The site on this DUF6456 domain-containing protein from Hyphomicrobiales posed a problem of mixed chemistry. Its largely helical surface set alanine, glycine and other nonpolar residues among tyrosines, arginines and glutamates, so a binder had to cover the greasy parts without leaving buried charges unpaired.

Target sequence: MASRGVLDPAQVAAADRFRALFEAMGGKGAGAIDYGRERVDGGKAREPITERQMNAGRELARCRDLLGARLYGLVCAVCGEGYALHEVAGKEKRARLVAADMLRMGLDDLAAMWRLATRR

Starting nanobody (VHH): QVQLVETGGGLVQPGGSLRLSCTASGFIFNFPRDHWVRQAPGKGLEWLSGISLRGDRTFYADSVKGRFTISRDNAKNTLYLQMNSLQPDDTAVYFCAKGSGPGSIGGIAYWGQGTQVTVSS

Every structure and binding effect described here was computed, not measured. Numbering is sequential along each chain and follows no antibody scheme. Each mutant was built on, and compared with, the best design so far, called the baseline.

## Mutant 1: S100R

The predicted effect of S100R on affinity was detrimental. In the starting design, S100 of CDR3 lay against the target's Y72 and C76. The arginine mutant could not be placed reliably, but a long, charged side chain may have been a poor match for that uncharged patch.

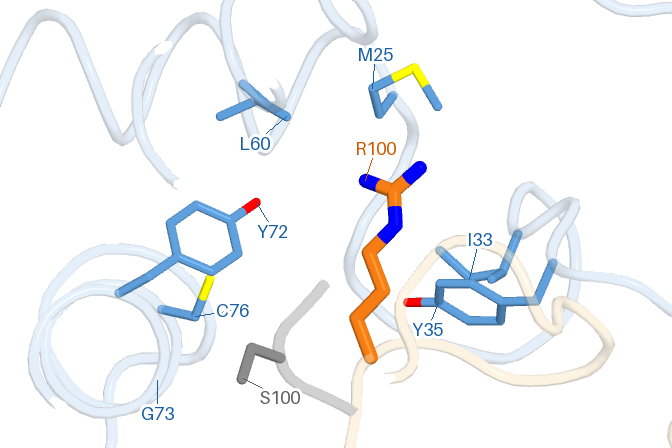
S100R laid onto the earlier pose, with the old side chain gray, the new one orange, and target residues including Y72, G73 and C76 blue. Only one of the repeated predictions is pictured each time, with dashes for its possible hydrogen bonds; the discussion ignores those that don't recur across predictions.

## Mutant 2: G26A/F31I

The modelled affinity of G26A/F31I trailed that of the baseline. Within CDR1, G26 had made no steady contact, whereas F31 covered the target's A69 and G73. Such small residues leave a flat surface that might suit a ring better than a branched chain. No dependable pose emerged, however, and either mutation could have been responsible.

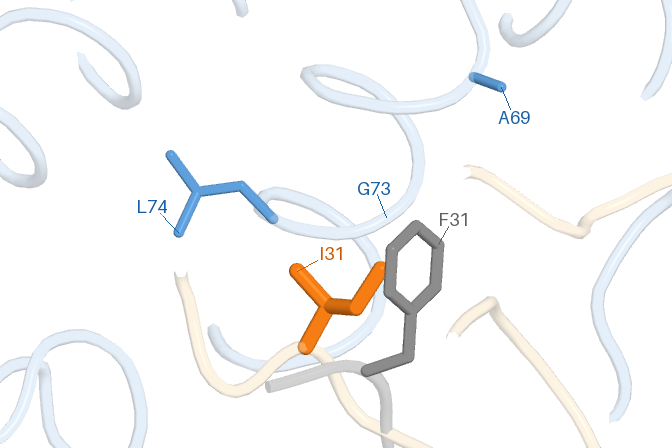
F31I with target residues A69, G73 and L74.

## Mutant 3: L53F

L53F came out as affinity-lowering in the prediction. L53 in CDR2 had both rested against the target's Y83 and hydrogen-bonded to it through its backbone. The mutant's position was uncertain, though a rigid ring could plausibly have disturbed that close arrangement.

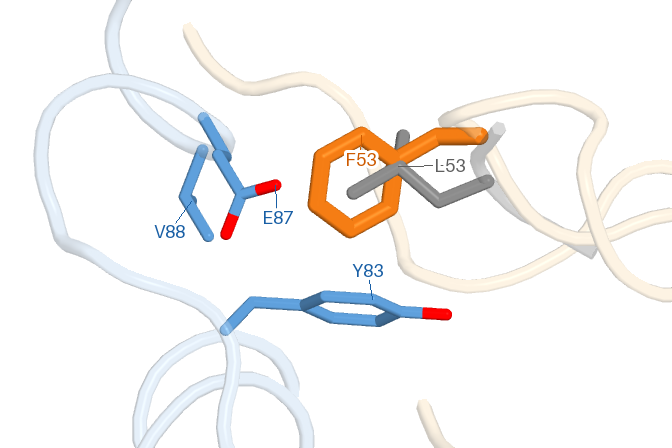
L53F with target residues Y83, E87 and V88.

## Mutant 4: P32Q

With P32Q in place, predicted binding fell. P32 in CDR1 had sat on the target's A77, one compact nonpolar residue against another. Glutamine gave no convincing pose; it probably brought unwelcome length and polarity, and may also have loosened the loop.

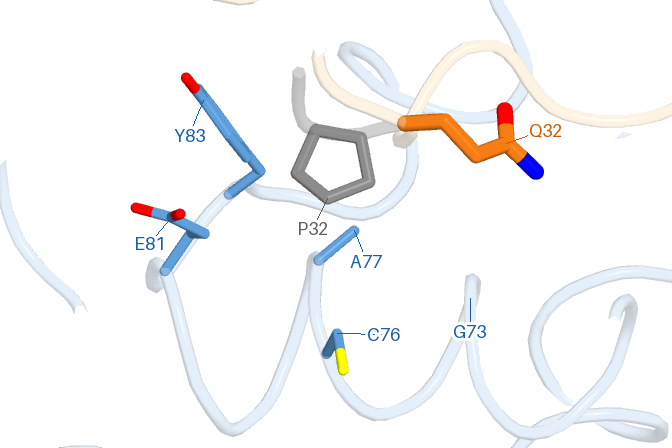
P32Q laid onto the earlier pose, with target residues including G73, C76 and A77.

## Mutant 5: Y110K

Y110K was predicted to weaken binding. Y110 in CDR3 had only grazed the target's R70, and the mutant could not be positioned with confidence, so contacts explained little. Repulsion between lysine and that arginine was one possibility. The starting design remained the baseline.

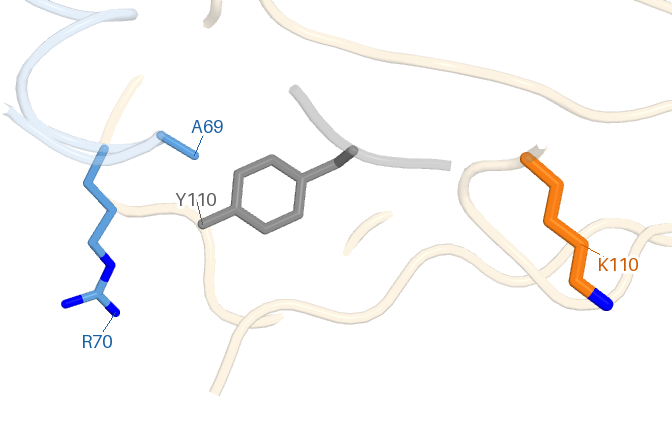
Y110K laid onto the earlier pose, with target residues A69 and R70.

## Mutant 6: R54N/S100Y

The R54N/S100Y mutant was expected to bind more tightly than the baseline. In CDR2, N54 kept the contact with the target's Y83 but gave up arginine's salt bridge to E87. In CDR3, Y100 retained serine's contacts with target Y72 and C76 and spread onto R64, A69 and G73. The pose shifted, and the binder's P32 also reached target C76.

A broad ring covering a flat stretch of helix offered an attractive explanation, consistent with flexible, charged arginine faring poorly at position 100. Neither mutation was tested alone, though, so the credit belonged to the pair, and both were carried forward.

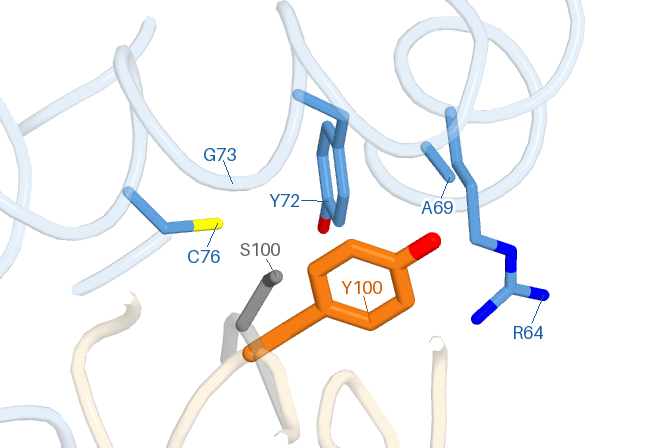
S100Y with target residues R64, A69, Y72, G73 and C76.

## Mutant 7: N30P

The computed effect of N30P on affinity was severely detrimental. N30 in CDR1 had formed a main-chain hydrogen bond with the backbone of target V88. Proline lacks an amide hydrogen and restricts backbone geometry, either of which could have spoiled the pairing, although there was no trustworthy pose to confirm this.

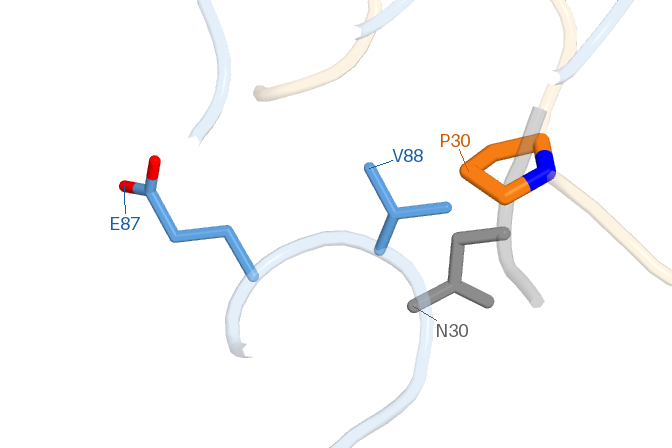
N30P with target residues E87 and V88.

## Mutant 8: P32Q/P102L

The predicted affinity of P32Q/P102L fell far short of the baseline's. In CDR1, Q32 traded proline's packing against target C76 and A77 for a hydrogen bond to the backbone of A69. In CDR3, P102 had touched target F22 and G27, whereas L102 met K28.

The binder also shifted. Its F29 left target R70 and L74 for A89, its F31 took over the vacated contacts, and its L53 lost target E87. The result agreed with the earlier P32Q mutant, but the share due to P102L could not be separated.

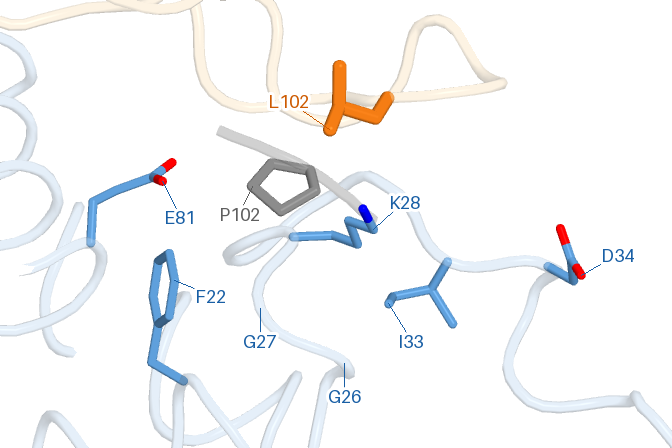
P102L with target residues including F22, G27 and K28.

## Mutant 9: Y110S

Y110S was classed as strongly affinity-lowering by the calculation. In this baseline, Y110 of CDR3 leaned on the target's A69. Serine yielded no reliable complex and was probably too short to reach. Together with the lysine result, this suggested that the aromatic ring mattered, whether for contact or for supporting the loop.

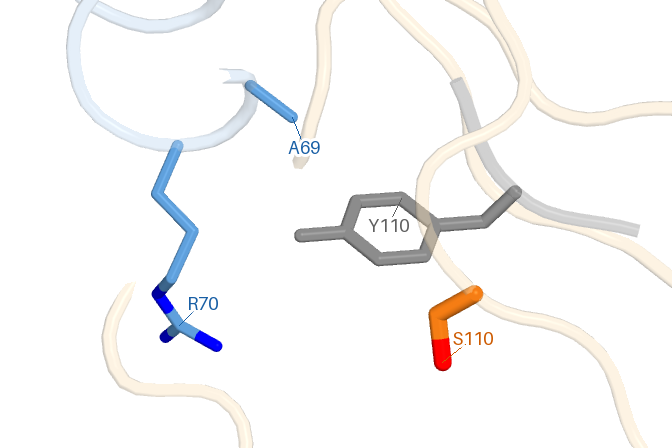
Y110S with target residues A69 and R70.

## Mutant 10: N54Y

With N54Y in place, modelled binding dropped sharply. N54 in CDR2 had lain against the target's Y83, and the tyrosine mutant found no well-defined pose. Since the long arginine had also been accommodated here, the ring's rigid bulk seemed a likelier cause than length alone.

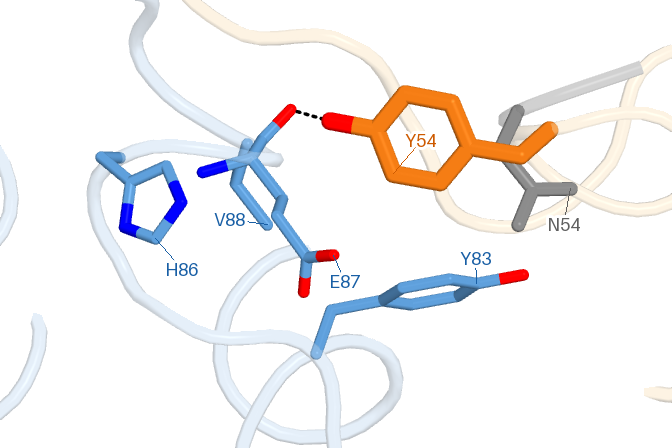
N54Y with target residues Y83, H86, E87 and V88.

## Mutant 11: R33Y

R33Y strengthened predicted binding. R33 in CDR1 had formed a salt bridge with the target's E81; in a shifted pose, Y33 both hydrogen-bonded to that glutamate and packed against it. Tyrosine may have satisfied the carboxylate while costing less to strip of water than arginine did. The mutation joined R54N/S100Y in the baseline.

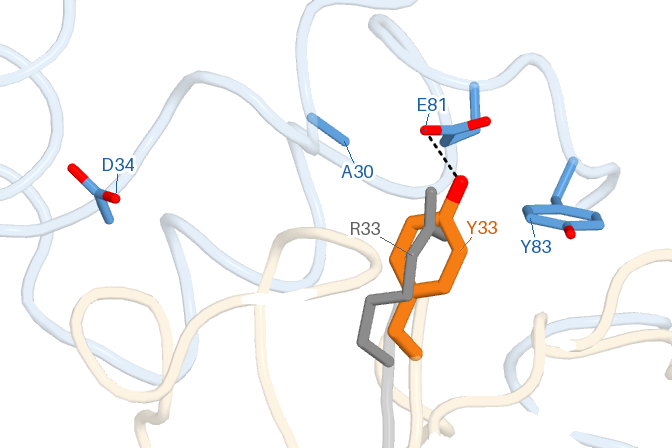
R33Y with target residues A30, D34, E81 and Y83.

## Mutant 12: L53K/G101F

The L53K/G101F mutant was expected to bind far less tightly than the baseline. L53 in CDR2 had nestled among target Y83, E87 and V88, while G101 in CDR3 had no persistent contact. Lysine might have compromised the nonpolar packing, or phenylalanine might have strained a loop that needed glycine. With both changed and no credible pose, the cause stayed open.

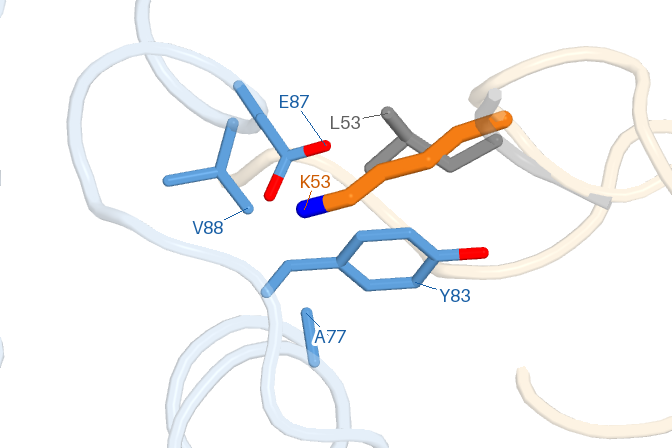
L53K laid onto the earlier pose, with target residues A77, Y83, E87 and V88.

## Mutant 13: F29E

The predicted effect of F29E on affinity was heavily detrimental. F29 in CDR1 had occupied a largely hydrophobic patch formed by target R70, L74, V88 and M102. The mutant could not be placed securely, but replacing the ring with a carboxylate probably cost more than any attraction to R70 could repay.

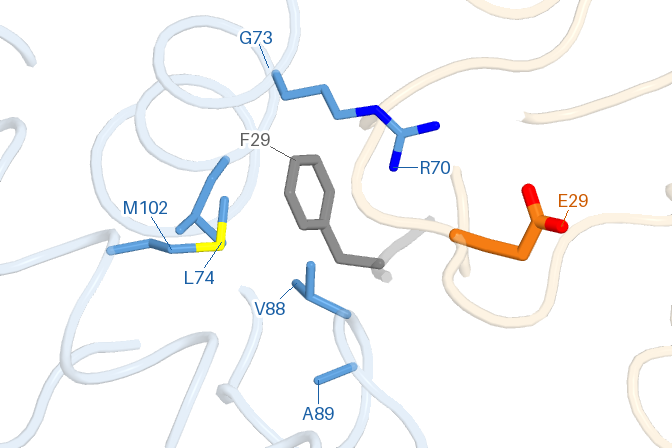
F29E with target residues including R70, L74, V88 and M102.

## Mutant 14: I108W

The computed affinity of I108W exceeded that of the baseline. Neither isoleucine nor tryptophan at this CDR3 position touched the target consistently, and elsewhere the binder's F31 lost its contact with target A69. The contacts therefore did not explain the gain, although the larger ring might have braced the loop. I108W was kept.

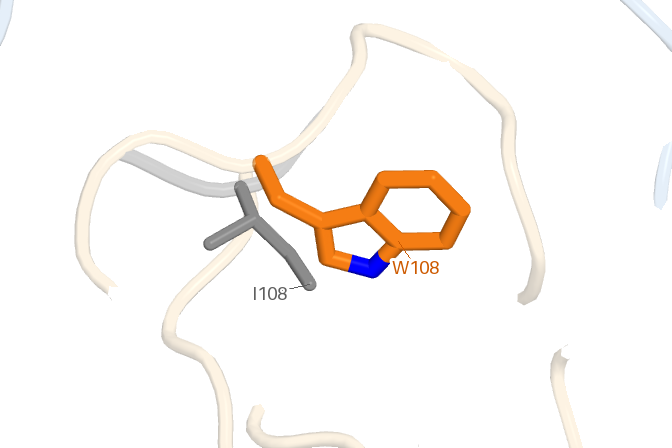
I108W, with no target residue close enough to be drawn.

## Mutant 15: L53F

On this later baseline, L53F was predicted to be strongly affinity-lowering. The CDR2 phenylalanine still touched target Y83, but it lost leucine's backbone hydrogen bond to that residue and contacted E87 instead of V88. The binder's P32 also lost target C76, while its N30 gained a hydrogen bond to the backbone of target V88. Phenylalanine had now fared worse in both backgrounds, suggesting that leucine's shape mattered beyond its hydrophobicity.

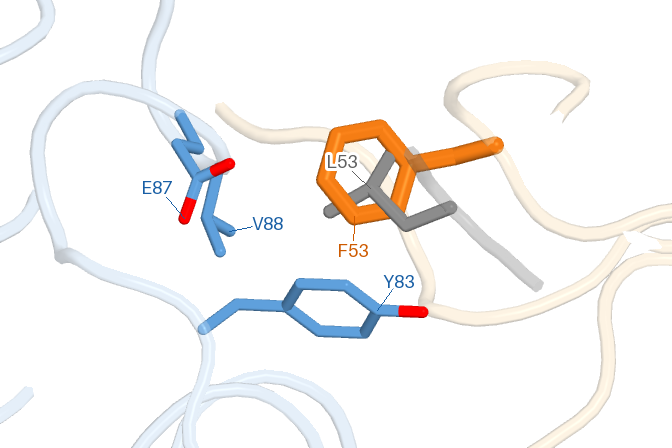
L53F with target residues Y83, E87 and V88.

## The best design and what the target favored

The best design carried R33Y/R54N/S100Y/I108W. It ranked far above the start in predicted binding, with moderate confidence in its modelled interface.

Final sequence: QVQLVETGGGLVQPGGSLRLSCTASGFIFNFPYDHWVRQAPGKGLEWLSGISLNGDRTFYADSVKGRFTISRDNAKNTLYLQMNSLQPDDTAVYFCAKGYGPGSIGGWAYWGQGTQVTVSS

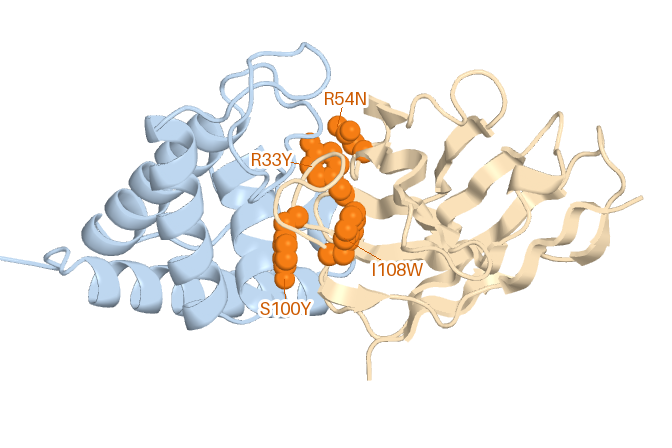
The whole final complex, with the target pale blue, the binder pale orange and the side chains that differ from the start as orange spheres.

The predictions favored aromatic rings over the target's nonpolar surfaces: binder F29 on the patch around L74, V88 and M102, and binder F31, Y100 and Y110 along the helix running through A69, G73 and C76. The evidence for F31 and Y100 came from paired mutations. Compact P32 suited the surface at target C76 and A77, and tryptophan was preferred at binder position 108 despite having no steady contact.

Around the polar groups, the predictions favored a hydrogen-bonding tyrosine at binder position 33 for target E81, which also formed a salt bridge with binder R57. Target Y83 was best served by leucine at binder position 53, with asparagine rather than a bulky ring at 54. Backbone hydrogen bonds from binder N30, L53 and G106 to target V88, Y83 and R64, respectively, tied down all three loops.

The changes to avoid, on these predictions, were an acid at binder position 29, proline at 30, glutamine at 32, larger aromatics at 53 or 54, arginine at 100, and loss of the ring at 110.